Side-chain swaps in a minibinder against a LytTR family regulator

The target is a two-component transcriptional regulator of the LytTR family from Fibrisoma limi.

Target sequence: MDASDNRITSSAFFTVFSDYKQVRIYFDDVLYIEGLKDYAKIFIVSSQYPIVTRSNLKTLFARLPVGQFCRVHQSFIVAIKRITAHQKARLFIGTQEIPVGGRFAKEFERVMNNSY

Starting binder sequence: SYTEEELLELEFEGSKIYEEHYDVFSALLDEIHKEIKKVKNEEEAMELIEKQYKKMKREFKKKGVSEEDIEKGKRYLEAFIRLMYIEANQ

The predicted pose of the binder on its target:
């Protein structure tokens, strides 16, 4: 058996179950993820419609590559490279405004300081 | 005591007060992030909550914040600290 899966760095994508099928989502395509209780909406550049899956943000965040995504709110994970502006308790991905929650503010500040 | 789900609901209910008074909360949350690491039990978490609530209330009264919004801020601050305590002691 080829051991490449054990030595391969993280793939460029992850999969989620959505609309009765497995859906491949490339990390580079993700804008942000919105969570509501037991489901998540994954907003991507390549579609005007989010991919909807039954999962929570804690579980999804654990599957994302370190340094590319930031949990910024109980209901939001954002792709760091997609952030276009931030001010106080808000960040922007283009015209999309996303809140930065108090419990997430310290890590967000660290990420923004290290990335900019 | 509150479940984690109940605390998240309280935090959500208070998110508008946090956002409207970011200047006050930003300073308090910085201090809490440093102090929560030293909290060893629920009694000490309650002491931290009371300490930070007194600071918040003082600042809110200077700004003329309503008693209703002071109460909302109190609930947010309590939920915030208790969630931080849970995460720090997992």

All structures and binding outcomes described here are computed predictions, not measurements.

1. The starting binder serves as the template, the design on which swaps are made and against which they are judged. With E20Q, predicted binding is essentially unchanged. Position 20, in the binder's helix 1, makes no lasting contact with the target as either glutamate or glutamine, so its charge seems to matter little. The template keeps E20.

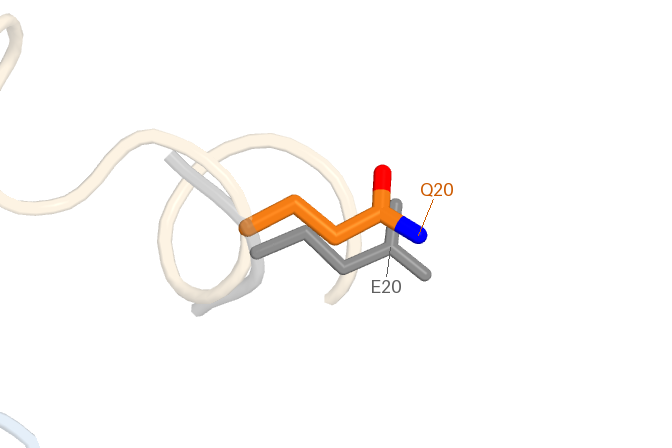
E20Q, with the old side chain in gray and the new one in orange; target residues, blue in the close-ups, are too distant to appear here. Each close-up shows one of several predicted models, with close polar atoms joined by dashes; the text goes by what most predictions agree on, which may be fewer bonds.

2. E11D+F80R greatly reduces predicted binding. In the template, E11 in helix 1 forms a salt bridge with target R103, while F80 in helix 4 lies against target G102 and R103. The variant cannot be placed on the target with confidence. Aspartate may be too short for the bridge, and the new arginine may repel R103, but the two effects cannot be separated.

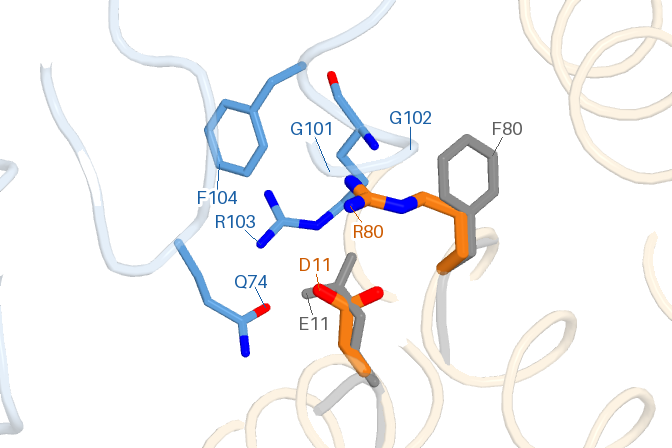
E11D and F80R laid onto the template's pose, near target Q74, G102 and R103.

3. For Y76W+L83M, both in helix 4, predicted binding is sharply reduced. Binder Y76 only grazes target G102 in the template, and L83 rests against target R103; the variant has no reliable bound arrangement. A bulky tryptophan could crowd the target backbone, or a flexible methionine could support the arginine less well than leucine. Neither swap is kept.

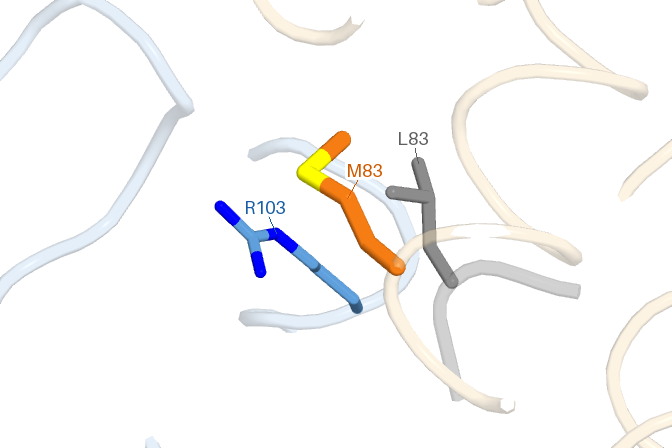
L83M beside target R103.

4. With E87V alone, predicted binding is greatly reduced. E87, in the binder's helix 4, forms a salt bridge with target R103. Valine is short and uncharged, and with it no dependable complex emerges. Because nothing else changes, the loss belongs to this swap, and the likeliest reason is that R103 loses an acidic partner.

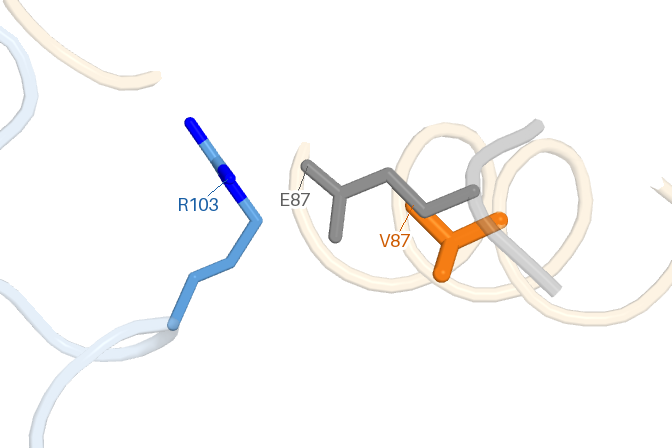
E87V beside target R103.

5. E11L+Y18F leaves predicted binding much reduced. In the template's helix 1, E11 pairs with target R103, and Y18 covers target A89, G101 and G102. Leucine removes the charge from one site and phenylalanine removes the hydroxyl from the other. The variant's position on the target is uncertain; the missing salt bridge is a plausible cause, though the hydroxyl may matter too.

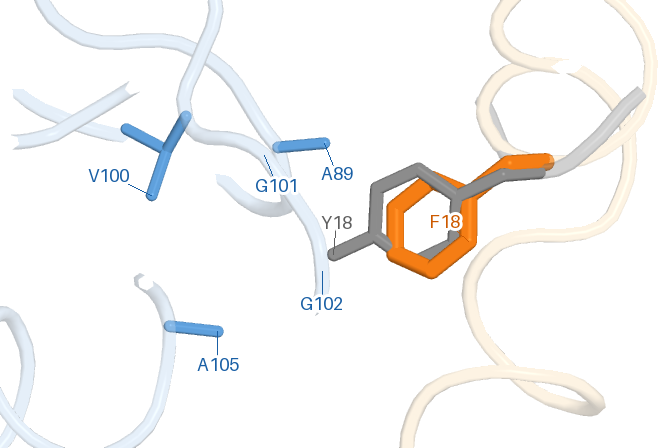
Y18F superposed on the template's pose, with target A89, G101 and G102.

6. After F12Y, predicted binding is about the same. F12 in the binder's helix 1 has no persistent target contact, and tyrosine just brushes target Q74. So marginal a contact apparently adds little, and the template retains F12.

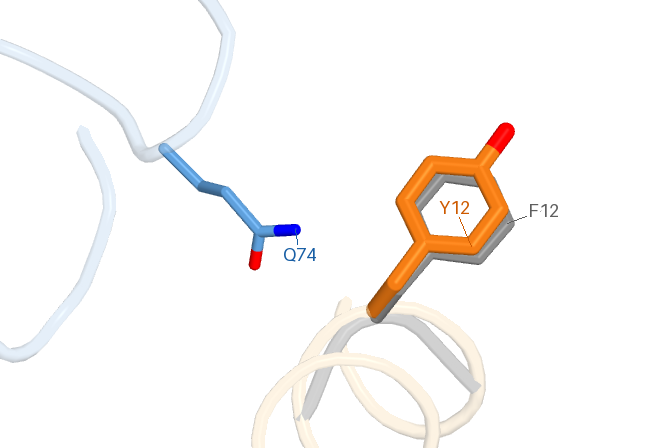
F12Y near target Q74.

7. In the Y18L+M84L variant, predicted binding is strongly reduced. The template lays its Y18 ring over target A89, G101 and G102, and M84 in helix 4 against target R103. No trustworthy placement is found for the variant. Glycines leave the backbone exposed, a surface that a flat ring may cover better than branched leucine, although the loss of methionine's reach could also be responsible.

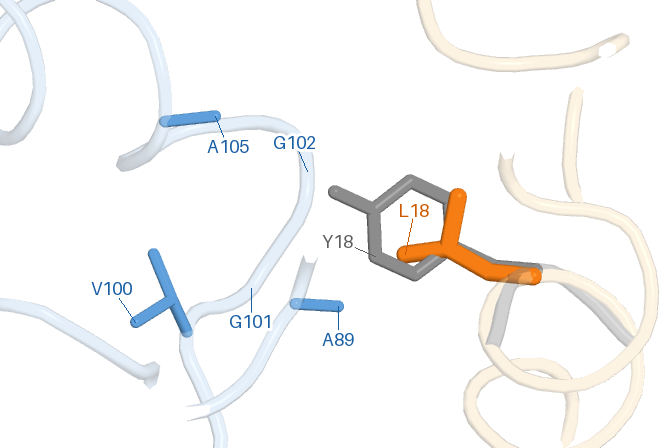
Y18L laid onto the template's pose, with target A89, G101 and G102.

8. With A27K+F80V, predicted binding is improved. Position 27 in the binder's helix 2 has no stable target contact before or after. F80 lies against target G102 and R103, whereas the smaller V80 only skims R103; elsewhere, binder L8 gains a backbone hydrogen bond with target Q74. Removing the ring may let the binder settle differently, though a contribution from K27 cannot be excluded. Both swaps enter the template.

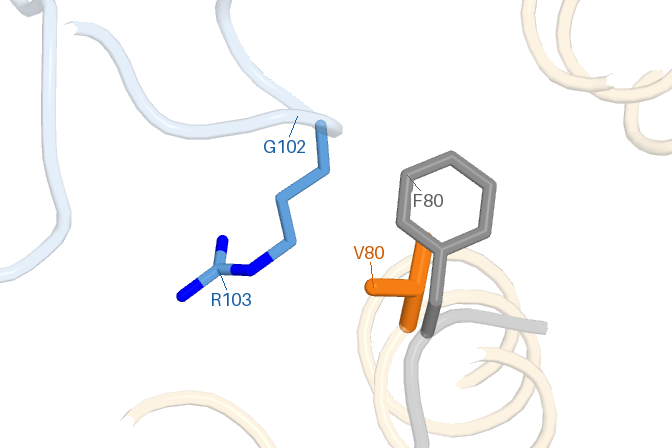
F80V beside target G102 and R103.

9. L8F+E11A, in helix 1, greatly reduces predicted binding. The template's L8 has the backbone hydrogen bond with target Q74, and E11 the salt bridge with target R103; the variant has no well-defined bound position. Alanine cannot maintain the bridge. A backbone bond needs no particular side chain, but a larger one at position 8 might disturb its geometry.

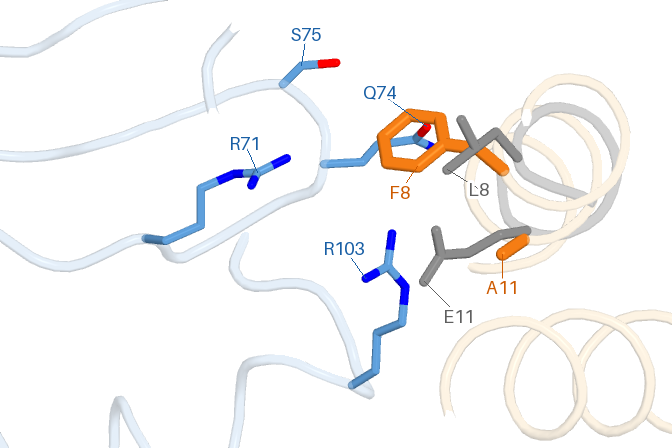
L8F and E11A overlaid on the template's pose, with target R71, Q74, S75 and R103.

10. When the swap is E11P, predicted binding is severely reduced. The carboxylate that pairs with target R103 is gone, and the binder cannot be positioned reliably. This variant isolates position 11 but not its charge, since proline also lacks the backbone NH that a helix uses for hydrogen bonding and may distort helix 1.

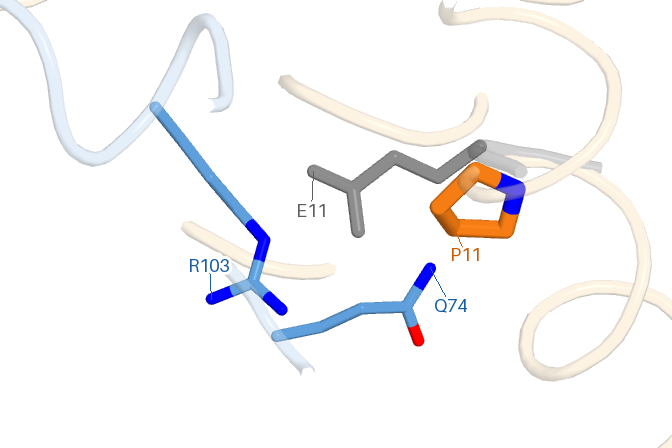
E11P laid onto the template's pose, with target Q74 and R103.

11. For F12W+E19D, predicted binding is greatly reduced. In the template's helix 1, F12 lightly touches target Q74 and E19 forms a salt bridge with target R90. The variant gives no credible complex in which to read new contacts. Aspartate keeps the charge but may fall short of R90, while tryptophan may be too large for the space by Q74.

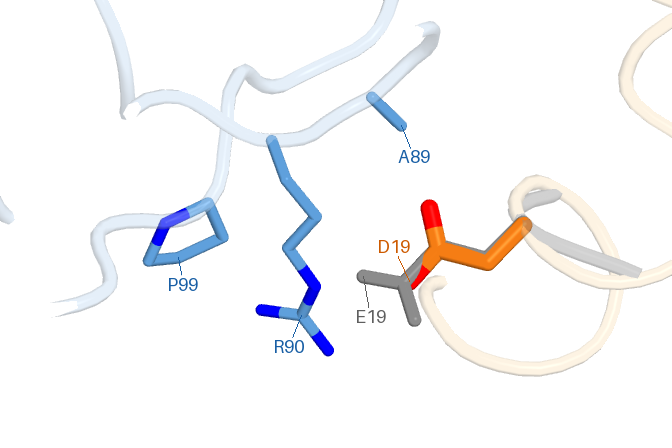
E19D superposed on the template's pose, with target A89, R90 and P99.

12. F12M improves predicted binding. Where the binder's phenylalanine scarcely reaches target Q74, methionine nestles against both target H73 and Q74. Its slender, flexible side chain probably follows this surface better than the rigid rings of phenylalanine and tyrosine, which make only glancing contact. The gain belongs to this swap alone, and M12 joins the template.

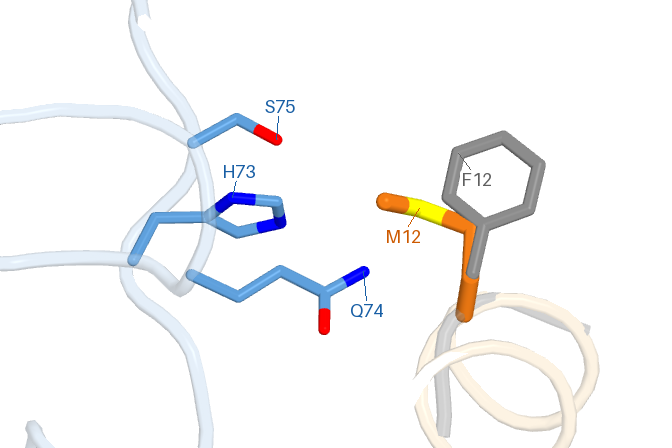
F12M with target H73, Q74 and S75.

13. With E11Q+M84E, predicted binding is sharply reduced. Binder E11 and M84 both lie against target R103 in the template, and the variant's placement is unresolved. Glutamine keeps the shape of E11 without its charge, while E84 puts a charge at a nonpolar contact. Net charge is preserved, which suggests that the arrangement of acidic and nonpolar groups around R103 matters.

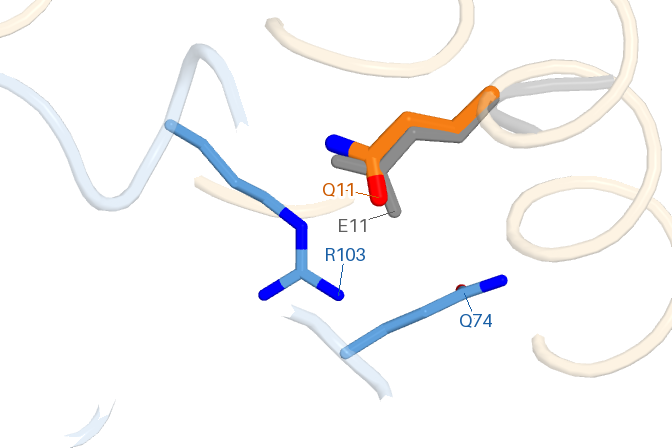
E11Q overlaid on the template's pose, with target Q74 and R103.

14. E87L+Q90E reduces predicted binding. Binder L87 hardly meets target R103, where E87 forms a salt bridge. At the binder's terminal loop, E90 turns the hydrogen bond between Q90 and target K58 into a salt bridge. Farther away, binder L8 loses its bond with target Q74, and M12 loses its packing against target H73 and Q74. The new ion pair apparently fails to repay these losses, a reading consistent with E87V, and neither swap is kept.

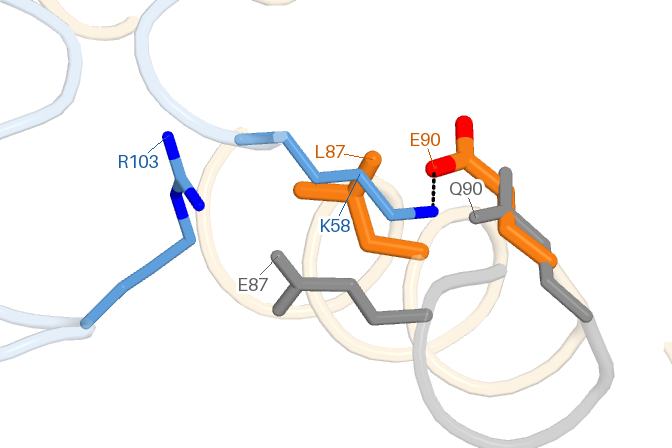
E87L and Q90E with target K58 and R103.

15. In the S15D+H33Y variant, predicted binding is improved. S15 in the binder's helix 1 has no regular target partner, but D15 lies against target H73 and hydrogen bonds to it. In helix 2, H33 contacts target R103 and K106 in the template, whereas Y33 contacts only K106. Binder E19 also gains packing against target A89. The new bond to H73 is an attractive explanation, though neither swap is tested alone. Both are carried into the template.

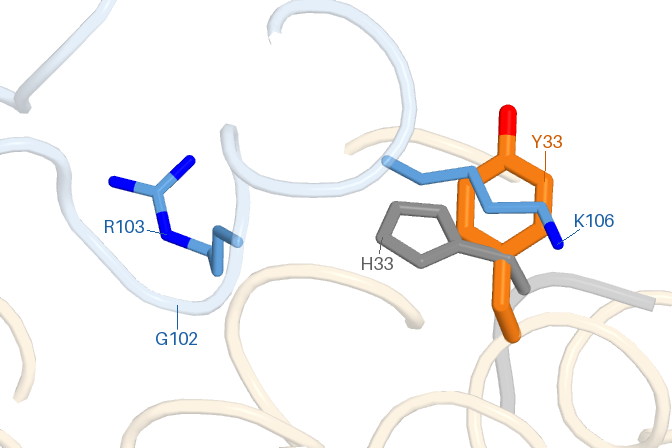
H33Y with target G102, R103 and K106.

16. With E11L+Y18W, predicted binding is greatly reduced. Binder W18 keeps the tyrosine's contacts with target A89, G101 and G102, reaches A105, and hydrogen bonds to the backbone of V100. Binder L11 rests against target Q74 but gives up the glutamate's hydrogen bond to Q74 and salt bridge with R103. Binder M12 and V80 also lose their packing against target H73 and R103, respectively. The losses around position 11 seem to outweigh whatever the larger ring offers.

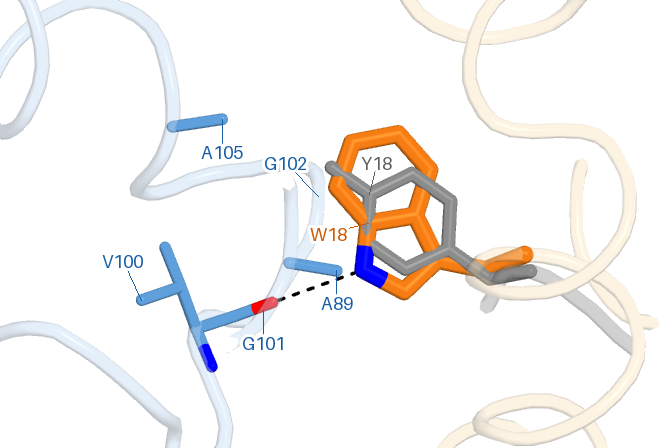
Y18W with target A89, V100, G101, G102 and A105.

17. Y22D+L83Q strongly reduces predicted binding. Y22 in the binder's helix 2 lies across target K88 and A89; D22 forms a salt bridge with K88 but no longer covers A89. Binder Q83 retains only a trace of leucine's contact with target R103. Elsewhere, binder E87 gains a salt bridge with target R71, E11 trades its hydrogen bond to target Q74 for packing, L8 loses its bond with Q74, and Y18 leaves target A89. Added ion pairs appear to be a poor substitute for the template's close fit.

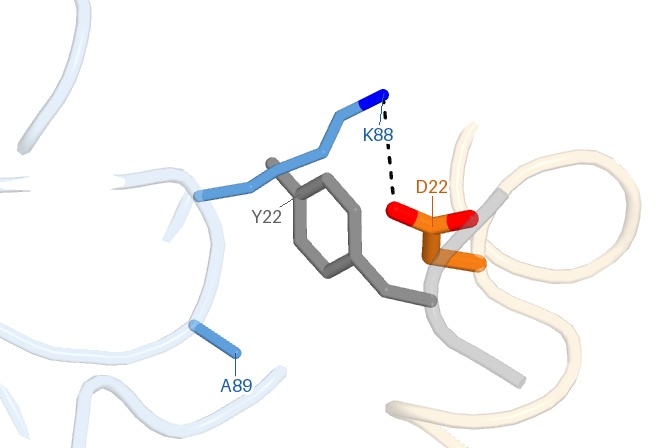
Y22D beside target K88 and A89.

18. For Y18I+Y22W, predicted binding is much reduced. The template's two tyrosines together cover target K88, A89, G101 and G102, and the variant has no convincing bound arrangement. Isoleucine may lack the flat face suited to the glycines, or tryptophan may crowd K88 and A89. The template stays as it is.

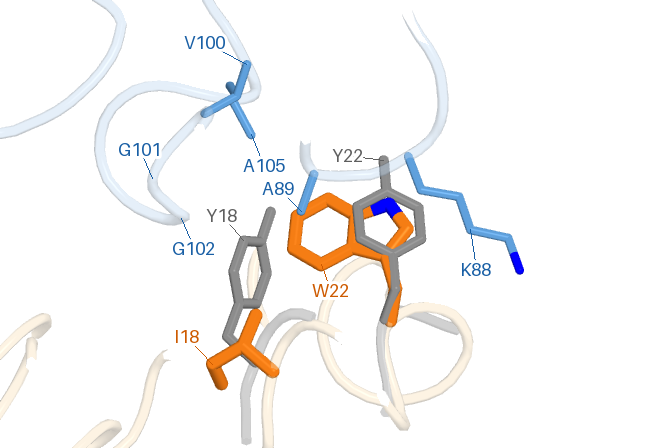
Y18I and Y22W laid onto the template's pose, with target K88, A89, G101 and G102.

The best design overall is variant 15, which carries F12M+S15D+A27K+H33Y+F80V. Its predicted binding is greatly improved over the starting binder, and its interface is modelled with confidence.

Final binder sequence: SYTEEELLELEMEGDKIYEEHYDVFSKLLDEIYKEIKKVKNEEEAMELIEKQYKKMKREFKKKGVSEEDIEKGKRYLEAVIRLMYIEANQ

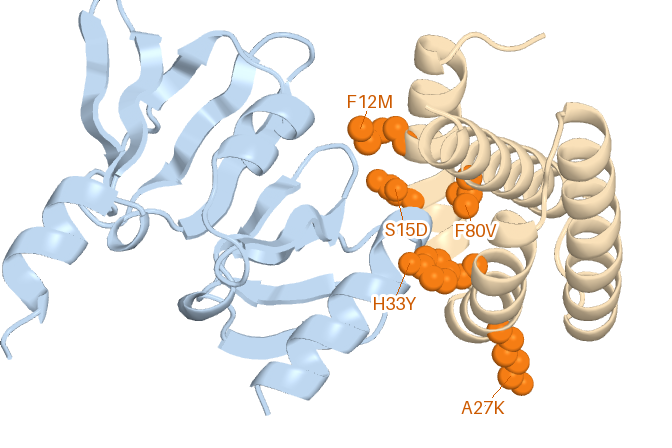
The whole final complex, with the target in pale blue, the binder in pale orange and side chains that differ from the start as orange spheres.

The predictions favor a binder that surrounds target R103, with glutamates at positions 11 and 87 to meet its charge and nonpolar V80, L83 and M84 to lie along its side chain. They also favor tyrosines at binder positions 18 and 22, covering target K88, A89, G101 and G102. Beside these, binder L29 rests on target G102, Y76 hydrogen bonds to the backbone of that glycine, and E19 pairs with target R90.

At target H73 and Q74, the preferred partners are a flexible methionine at binder position 12 and a short hydrogen-bonding aspartate at 15, supported by L8 and E11. Binder Y33 against target K106 and binder Q90 bonded to target K58 complete the interface. Single swaps support the choices at binder positions 11, 12 and 87; the rest are inferred from paired swaps or modelled contacts.

The predictions argue against removing or shortening the acids that meet target R103, putting proline at binder position 11, making the nonpolar contacts around R103 polar, or replacing binder Y18 and Y22. A new salt bridge or hydrogen bond is not expected to improve binding when it comes at the cost of the fit around R103 and Q74.